A nanobody against a bacterial DUF2093 domain-containing protein

The target is a bacterial DUF2093 domain-containing protein: MDTFTPGSQPGEARLRYLDADFEVLKPGRFVLCAVTRKRIALEDLRYWNVDTQEAYFDAETALNRWKLLNGRD

The starting binder is a nanobody (VHH) of 123 residues: EVQLVESGGGLVQPGGSLRLSCAASGFSISENFRIGWVRRAPGKGEELVARINPSKGTTYYADSVKGRFTISADISKNTAYLQMNSLRVEDTAVYYCARIYGSGRVGGLADIWGQGTLVTVSS

The predicted pose of the binder on its target:
């Protein structure tokens, strides 16, 4: 069984990520990092991947995920 | 080695134009990187002026420069450009080119920076 779905926790937003911005699909106060599952307040959200629609908690997580998804760079 | 080299800065009168170039080496700008221009002026901190993903053609502009600046890329020359028109005194800054990973607000993840090129707008 799938044990989680985006926007399923109380207060969790659903967003559509664009290259430099995002649109709110479901209102909320935070999203979950796709890698660490840590909560990211919307006002602190700075890193995401528009192709995979993933949010990331911090720069290191985002960079490592980018490298994995795009292979060795 | 991976490098970005800026050129095209200089002194210009208000209302004038300049074109900045950012020549990349050691990687291809077509590899799903973003190239951005960040400027720094005394007392203002850093501002992401414009960003382009050359492989997808998507662009971003700061509100302060929309309609006046145009970012572009020539993949065959591995170079990004910032065409700056209708320049104002407040555009005076050192302009840095940066290679940016991924998507995100503001500058995103920049790992390679150029040396900077000074743009001075003064009458």
């Amino acid at each position: 069984m799938d044990t989680f779905t985006p926007g399923s926790q109380p207060g969790e937003a659903r967003l559509r990520y664009l290259d430099a911005d995002f649109e709110v699909l479901k209102p909320g106060r935070f999203v979950l990092c796709a890698v660490t599952r840590k909560r990211i307040a919307l006002e602190d959200l700075r890193y995401w991947n528009v192709d995979t629609q993933e949010a990331y908690f911090d720069a290191e997580t985002a960079l490592n995920r980018w490298k994995l998804l795009n292979g060795r760079d | 080695e991976v490098q970005l080299v800026e050129s095209g800065g200089g002194l210009v009168q208000p209302g004038g134009s300049l074109r900045l170039s950012c020549a990349a080496s050691g990687f291809s700008i077509s590899e799903n990187f973003r190239i951005g221009w960040v400027r720094r002026a005394p007392g203002k901190g850093e501002e992401l002026v414009a960003r382009i993903n050359p492989s997808k053609g998507t662009t971003y502009y700061a509100d302060s420069v929309k309609g006046r600046f145009t970012i572009s890329a020539d993949i065959s020359k591995n170079t990004a450009y910032l065409q700056m028109n209708s320049l104002r005194v407040e555009d005076t800054a050192v302009y840095y080119c940066a290679r940016i990973y991924g998507s995100g607000r503001v500058g995103g993840l920049a790992d390679i920076w150029g040396q900077g090129t000074l743009v001075t707008v003064s009458s």

The site on the target combines a strand carrying Tyr47, Trp48 and Asn49 with a largely hydrophobic helical face made of Ala59, Ala62, Leu63 and Trp66. Loops supply charged groups, including Asp19, Asp51 and Arg72. Residues are numbered sequentially along each chain, without an antibody numbering scheme.

All structures and effects on binding here come from a prediction model, so they are plausible guesses rather than measurements. Each candidate is made from the best design so far, called the reference, and compared with it. The first reference is the starting nanobody, which has no reliable placement on the target.

Candidate 1. The changes are Tyr101Leu and Gly102Leu in the binder's CDR3, where neither old residue has contacts we can assign. Predicted binding is stronger, and this becomes the reference. Leu101 rests against target Trp66, while Leu102 sits among target Asn49, Tyr56, Ala62 and Trp66. The leucines probably give the loop a hydrophobic anchor on the helix, though their contributions cannot be separated.

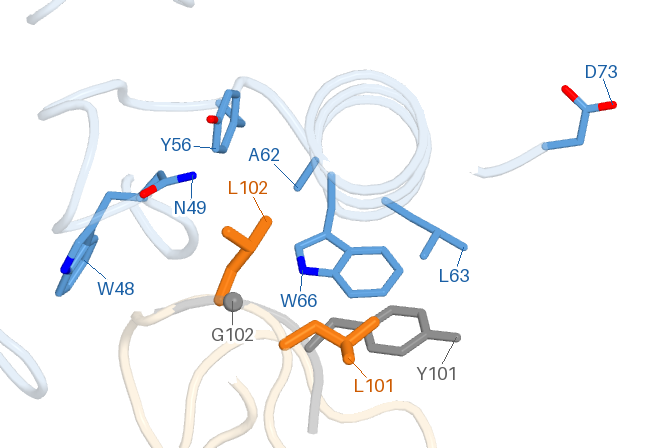
Tyr101Leu and Gly102Leu, with old side chains in gray, new ones in orange, and target residues including Tyr56, Ala62 and Trp66 in blue. Throughout, dashed lines are the polar contacts of just the one model drawn; the description keeps to bonds found in a majority of the models.

Candidate 2. Leu101Phe alters the leucine against target Trp66. Ser103Gly removes a CDR3 serine that touches target Asp19 and Trp48, hydrogen bonding to the backbone of the former and pairing main chain to main chain with the latter. The pair is predicted to diminish binding greatly. No convincing complex forms. The rigid phenyl ring may fit poorly beside the tryptophan, or glycine may loosen the loop.

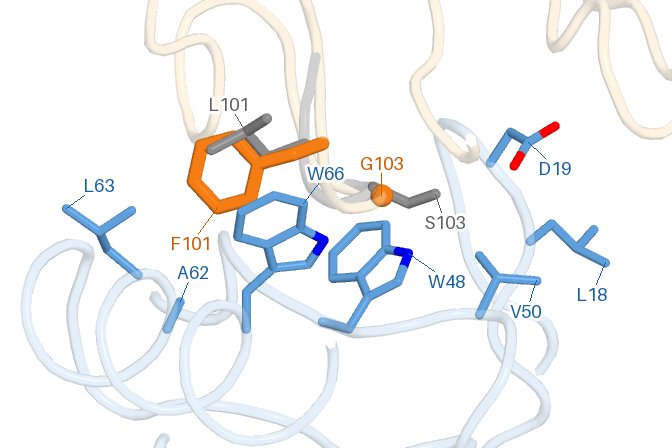
Leu101Phe and Ser103Gly with target Asp19, Trp48, Leu63 and Trp66.

Candidate 3. Leu101Tyr restores the original residue beside target Trp66. Arg105His replaces a CDR3 arginine that lies against target Trp48, hydrogen bonds to the backbone of target Leu42, Glu43 and Leu45, and pairs its main chain with target Arg46. Predicted binding is weaker, and the nanobody's position becomes uncertain. Histidine lacks arginine's reach and spread of hydrogen bond donors, a plausible cost, although the tyrosine could also be responsible.

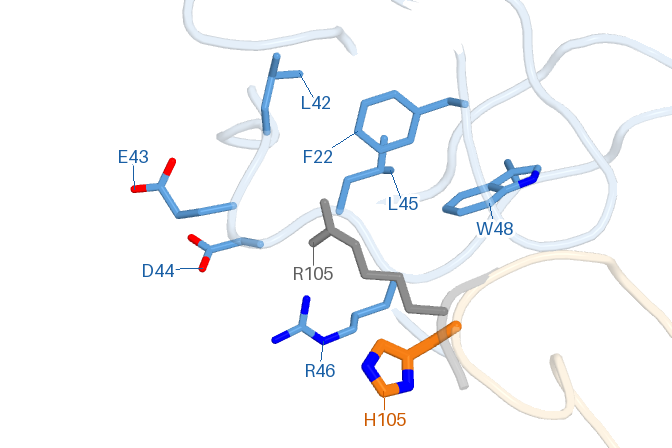
Arg105His with target Leu42, Glu43, Leu45, Arg46 and Trp48.

Candidate 4. Phe33Glu puts an acid where a CDR1 ring meets target Trp66, and Arg105Lys changes the residue bonded to the target backbone around Leu42. Together they are predicted to diminish binding, with no dependable interface to inspect. Lysine keeps the charge but cannot reproduce the geometry of a guanidinium group, and glutamate gives up aromatic packing. Either loss could matter.

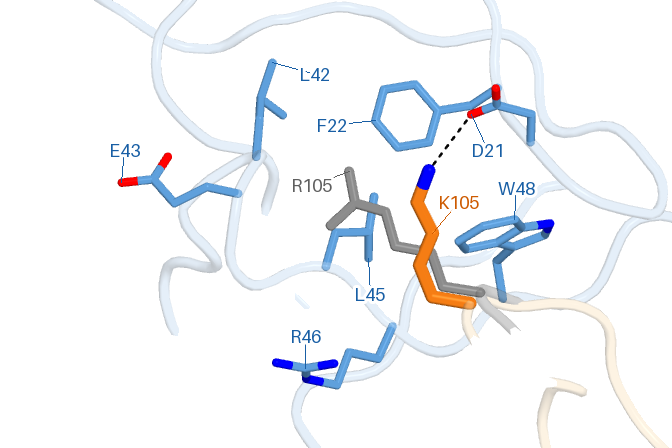
Arg105Lys with target Asp21, Leu42, Glu43 and Trp48.

Candidate 5. Phe33Tyr adds a hydroxyl to the ring on target Trp66, while Ser103Met lengthens the residue next to target Asp19 and Trp48. Predicted binding comes out weaker. Tyr33 keeps its packing, and Met103 keeps the main-chain pairing and reaches target Val50. However, target Asp19 loses both the serine's hydrogen bond and its salt bridge to binder Arg34. The extra hydrophobic contact apparently does not repay those polar losses.

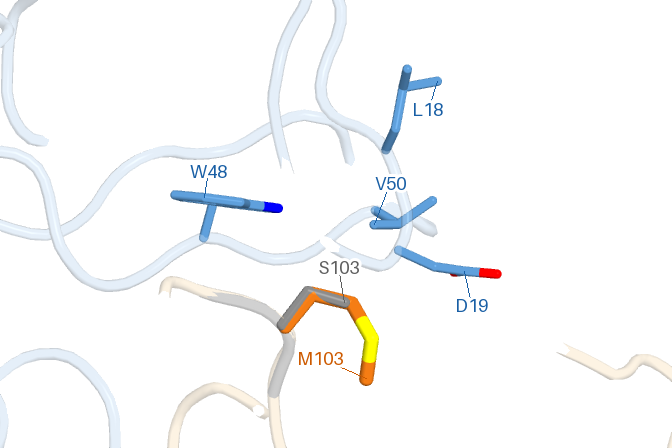
Ser103Met with target Leu18, Asp19, Trp48 and Val50.

Candidate 6. Arg51Val in CDR2 and Ser103Ile in CDR3 each replace a residue that touches target Asp19 and hydrogen bonds to its backbone. This combination is predicted to diminish binding, and the binder no longer docks reliably. Neither branched hydrocarbon side chain can donate a hydrogen bond, which probably makes them poor partners for this acidic loop.

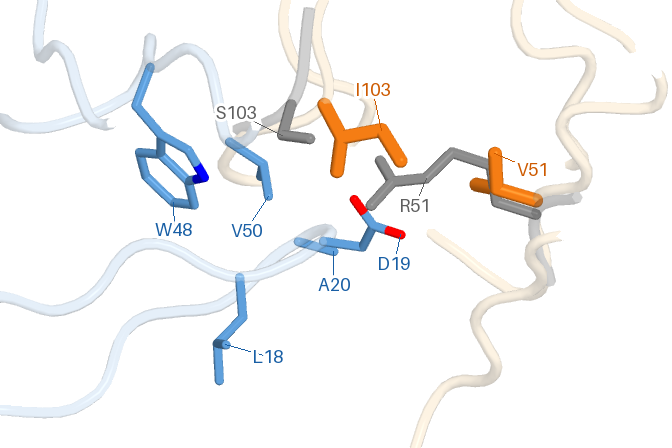
Arg51Val and Ser103Ile with target Asp19, Ala20 and Trp48.

Candidate 7. Arg34Thr replaces the CDR1 arginine that forms a salt bridge with target Asp19. Leu109Ile reshapes a CDR3 side chain nestled against target Tyr47, Ala59, Ala62 and Leu63. Predicted binding is weaker than for the reference. With no settled arrangement to examine, we cannot distinguish the lost charge from an awkward fit of the beta-branched isoleucine.

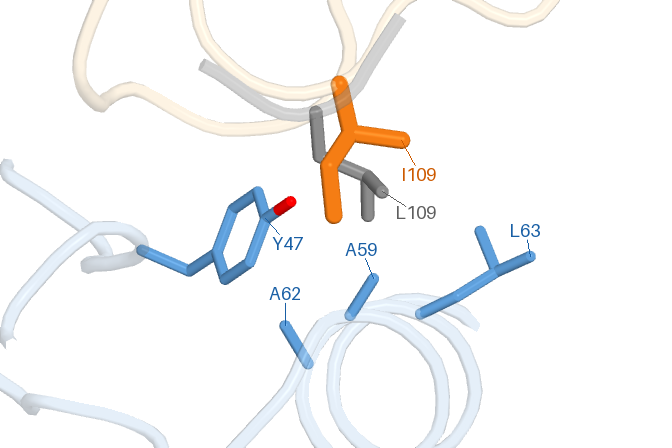
Leu109Ile with target Tyr47, Ala59, Ala62 and Leu63.

Candidate 8. Phe33Ile and Leu101Val both alter binder residues that lean on target Trp66. Predicted binding is much weaker, and the complex is left undefined. Both replacements are still hydrophobic but are smaller and beta-branched, which suggests that covering this tryptophan takes the proper reach and shape as well as a nonpolar surface.

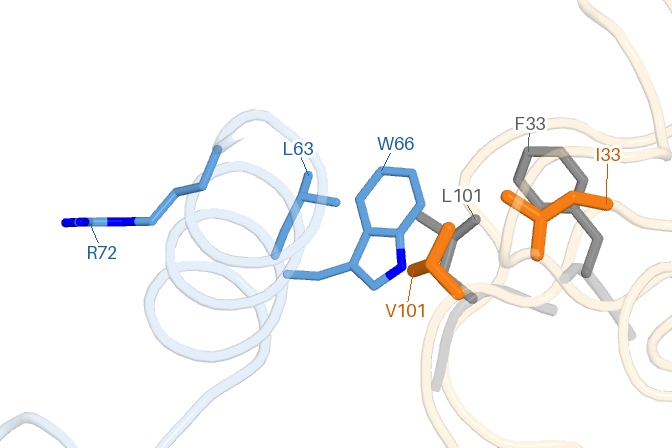
Phe33Ile and Leu101Val with target Leu63, Trp66 and Arg72.

Candidate 9. Leu102Asp changes the residue seated among target Asn49, Tyr56, Ala62 and Trp66, and Arg105Ile changes the arginine lying across target Trp48. These changes are predicted to diminish binding, and no clear binding mode emerges. Burying a carboxylate in a mostly nonpolar hollow should be costly, and isoleucine cannot make the arginine's side-chain hydrogen bonds.

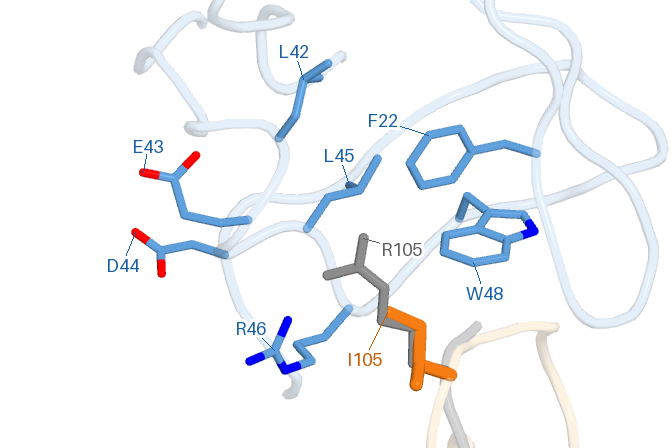
Arg105Ile with target Phe22, Leu42, Glu43 and Trp48.

Candidate 10. Ser103Phe places a ring at the contact with target Asp19 and Trp48, while Arg105Gly removes the side chain that reaches the backbone of target Leu42, Glu43 and Leu45. The result is weaker predicted binding, without a trustworthy placement. Both changes remove hydrogen bond donors, which may leave this stretch of CDR3 poorly secured.

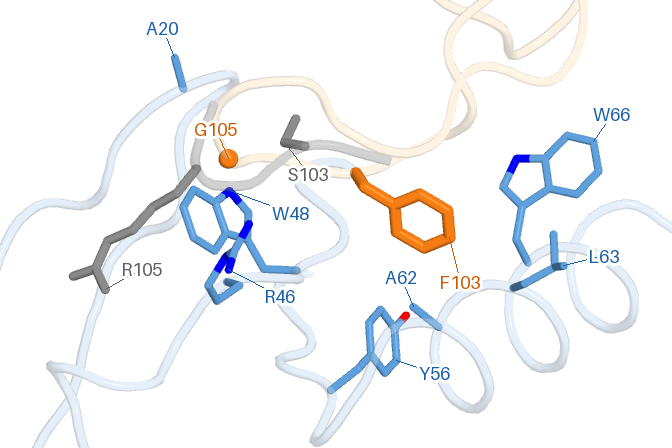
Ser103Phe and Arg105Gly with target Ala20, Arg46, Trp48 and Trp66.

Candidate 11. Arg105Ser shortens the residue over target Trp48, and Leu109Tyr enlarges the one facing target Tyr47, Ala59, Ala62 and Leu63. Predicted binding is weaker here too, and the nanobody finds no definite orientation. Serine is probably too short to stand in for arginine, and tyrosine may be too broad for the patch against the helix.

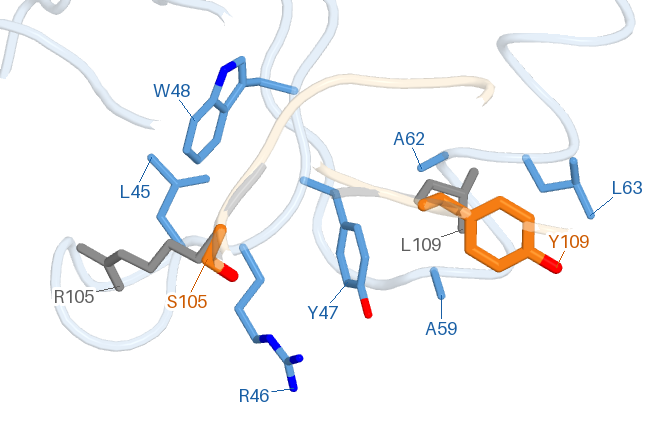
Arg105Ser and Leu109Tyr with target Tyr47, Trp48, Ala59 and Leu63.

Candidate 12. Ser103Gly removes the side chain touching target Asp19 and Trp48, and Ala110Ile enlarges a CDR3 residue with no persistent target contact. The pair is predicted to boost binding, and both changes enter the reference. Gly103 keeps the main-chain bond to target Trp48, and binder Gly104 gains one to target Asp19. Glycine may let the loop settle closer, while Ile110, still off the target, could act through loop shape. Since Ser103Gly is acceptable here, Leu101Phe becomes the likelier culprit in candidate 2.

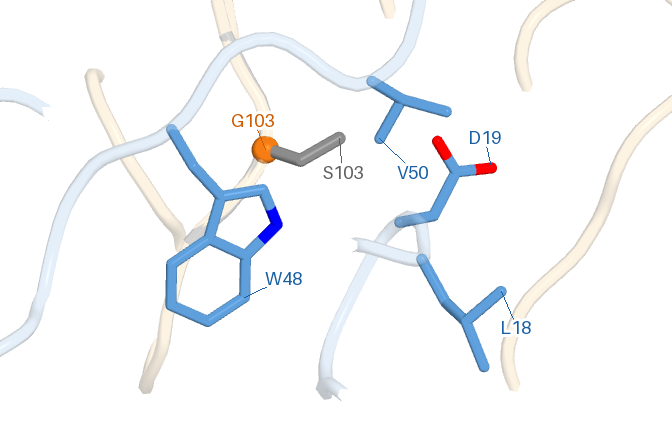
Ser103Gly with target Leu18, Asp19, Trp48 and Val50.

Candidate 13. Phe33Asp replaces a ring that now contacts both Trp66 and Arg72 of the target, and Thr58Tyr alters a CDR2 position with no lasting contact. Predicted binding is weaker. Asp33 forms a salt bridge with target Arg72, but binder Glu31 loses its own, and binder Arg105 lets go of target Glu43. Tyr58 stays unengaged. The design seems to trade one salt bridge for another while giving up the ring's packing.

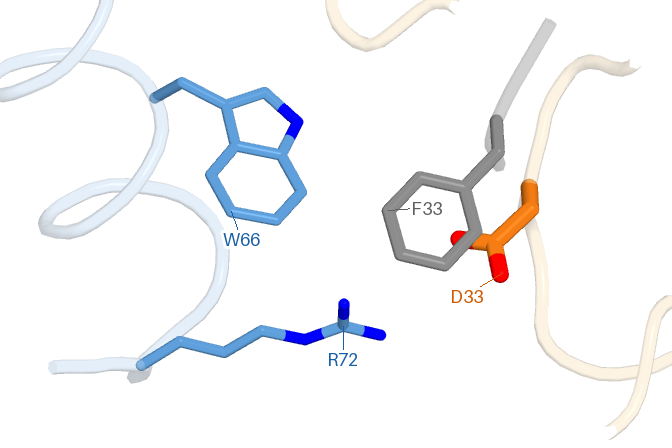
Phe33Asp with target Trp66 and Arg72.

Candidate 14. Phe33Ile changes the same ring on target Trp66 and Arg72, and Gly103Phe adds a side chain where the binder's backbone pairs with target Trp48. They are predicted to diminish binding sharply. Ile33 makes no consistent contact, whereas Phe103 spreads over target Asp19, Trp48, Asn49 and Val50. Binder Gly104 loses its bond to target Asp19, and binder Arg105 exchanges its bonds to target Leu42 and Glu43 for a salt bridge to target Asp21 and packing against target Arg46. The added bulk may be displacing the loop from its backbone partners.

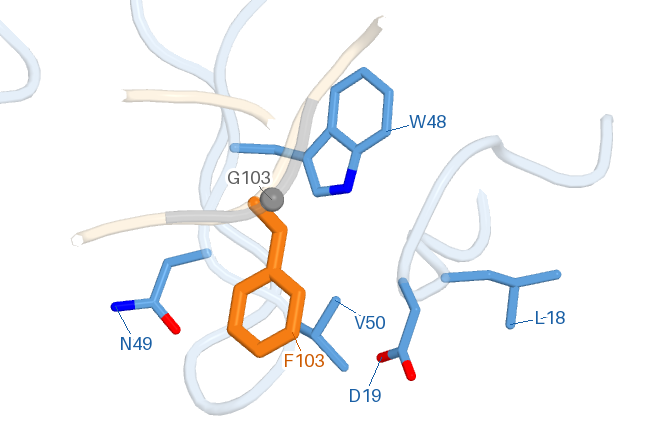
Gly103Phe with target Asp19, Trp48, Asn49 and Val50.

Candidate 15. Phe33Tyr modifies the ring beside target Trp66 and Arg72, and Gly104Val replaces the CDR3 glycine whose main chain bonds to target Asp19. Predicted binding is far weaker, with no credible docking. Tyr33 was compatible with a defined complex in candidate 5, so suspicion leans toward valine, which may lack the room or backbone freedom needed here.

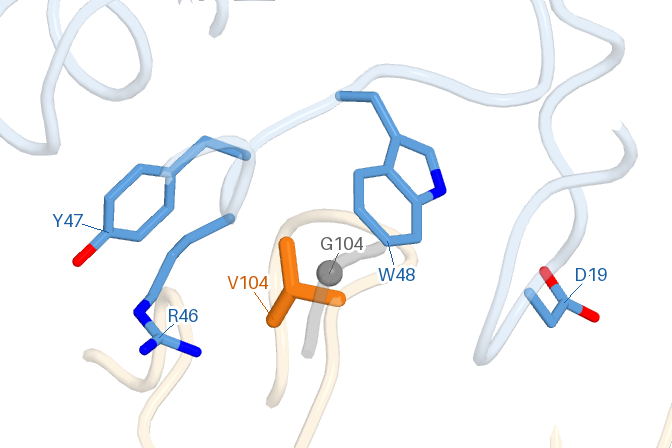
Gly104Val with target Asp19, Arg46, Tyr47 and Trp48.

Candidate 16. Ser28Thr affects a CDR1 residue with no regular target contact, and Leu101Val shortens the leucine on target Trp66. Predicted binding is much weaker. Thr28 remains off the target, while Val101 still touches the tryptophan and hydrogen bonds to it through its own backbone. Farther along, binder Arg105 loses its bonds to target Leu42 and Glu43. A shift transmitted through CDR3 is possible, but the local contacts do not explain so large an effect.

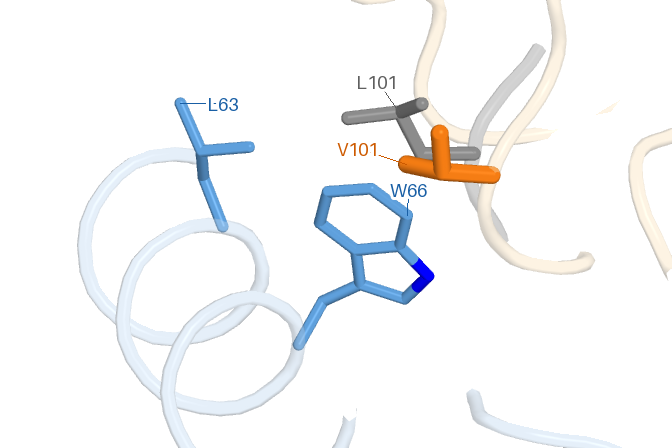
Leu101Val with target Leu63 and Trp66.

Candidate 17. Asn32Glu changes a CDR1 residue that only grazes target Asp51 and Trp66, and Leu109Met changes the one against target Tyr47, Ala59, Ala62 and Leu63. Predicted binding is stronger, and both are carried forward. Glu32 lies against target Trp66, Asn70 and Arg72 and forms a salt bridge with that arginine, while Met109 keeps the leucine's partners. Binder framework residue Leu48 also meets target Ala20, although binder Arg105 loses its bond to target Glu43. The longer, charged glutamate is an appealing explanation, but a better fit of the flexible methionine may contribute.

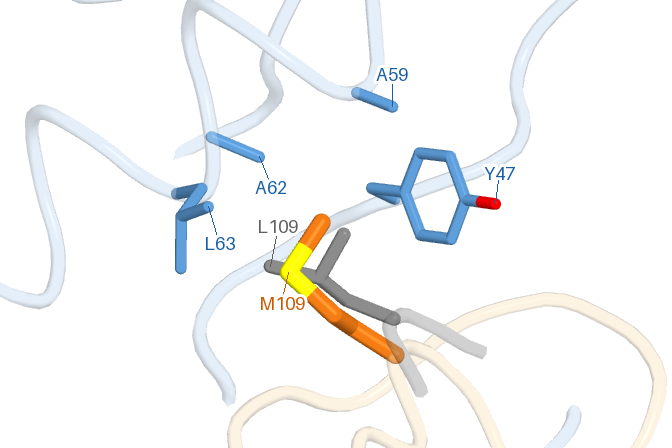
Leu109Met with target Tyr47, Ala59, Ala62 and Leu63.

Candidate 18. Phe33Asp removes the ring on target Trp66 and Arg72, and Gly108Tyr enlarges a CDR3 glycine that just brushes target Tyr47. The changes are predicted to diminish binding severely, leaving the binder's position unresolved. Asp33 would line up with binder Glu31 and Glu32, perhaps crowding negative charge where packing is needed, and the tyrosine may not fit.

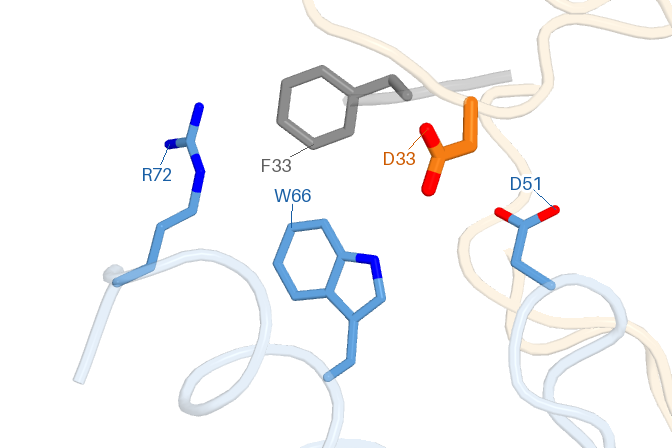
Phe33Asp laid onto the reference's pose, with target Asp51, Trp66 and Arg72.

Candidate 19. Glu31Tyr replaces a CDR1 acid paired with target Arg72, and Met109Leu returns leucine to the patch of target Tyr47, Ala59, Ala62 and Leu63. Predicted binding is far weaker. Leu109 touches the same residues, Tyr31 hydrogen bonds to the backbone of target Asn70, and binder Arg51 gains a bond to the backbone of target Asp19. However, the salt bridge from position 31 is gone, and binder Glu32 loses its hold on target Trp66 and Arg72. Because leucine served in earlier references, disruption of this acidic pair is the more likely cause.

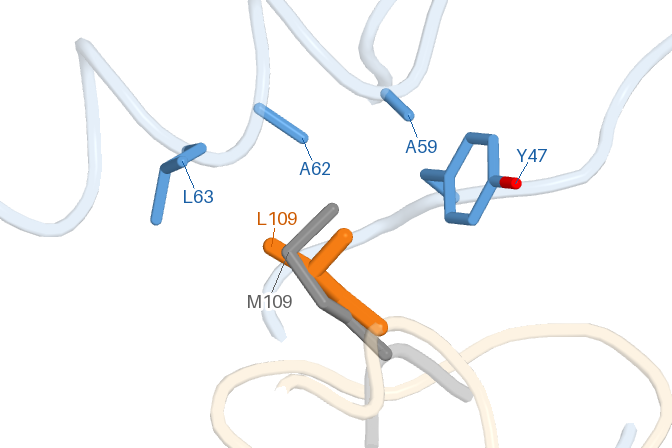
Met109Leu with target Tyr47, Ala59, Ala62 and Leu63.

The best design overall is candidate 17, which carries Asn32Glu, Tyr101Leu, Gly102Leu, Ser103Gly, Leu109Met and Ala110Ile. Its predicted binding is much stronger than that of the starting nanobody, and its interface is modelled with confidence.

Its sequence is: EVQLVESGGGLVQPGGSLRLSCAASGFSISEEFRIGWVRRAPGKGEELVARINPSKGTTYYADSVKGRFTISADISKNTAYLQMNSLRVEDTAVYYCARILLGGRVGGMIDIWGQGTLVTVSS

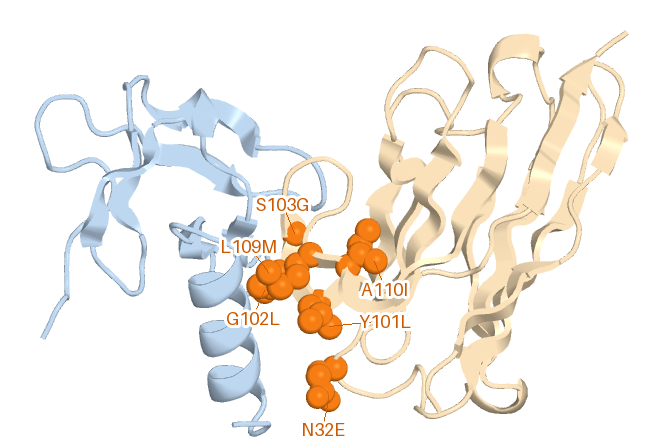
The whole final complex, with the target in pale blue, the binder in pale orange, and side chains that differ from the start as orange spheres.

On the target's helical face, the predictions favor hydrophobic side chains of particular shapes. Binder Phe33, Leu101 and Leu102 gather around target Trp66, and methionine or leucine at binder position 109 covers the patch between target Tyr47 and the helix. Along the target's strand and its Asp19 loop, they favor backbone pairing, with glycines at binder positions 103 and 104, followed by Arg105 lying across target Trp48 and reaching the target backbone beyond.

Around that core, the predictions favor complementary charges. Binder Glu31 and Glu32 meet target Arg72, binder Arg51 meets target Asp19, and in the final model binder Arg34 and Lys56 meet target Asp51. Binder Tyr60 and Leu48 add packing at target Ala20.

The changes to avoid appear to be aromatic or beta-branched residues at binder positions 101 and 109, charge at 102, bulk at 103, 104 or 108, and loss of Glu31, Phe33 or Arg105. Every change was made alongside another, so these preferences are inferences, firmest where several candidates agree. A new contact is seldom predicted to help when it costs the packing on target Trp66 or the backbone hydrogen bonds of CDR3.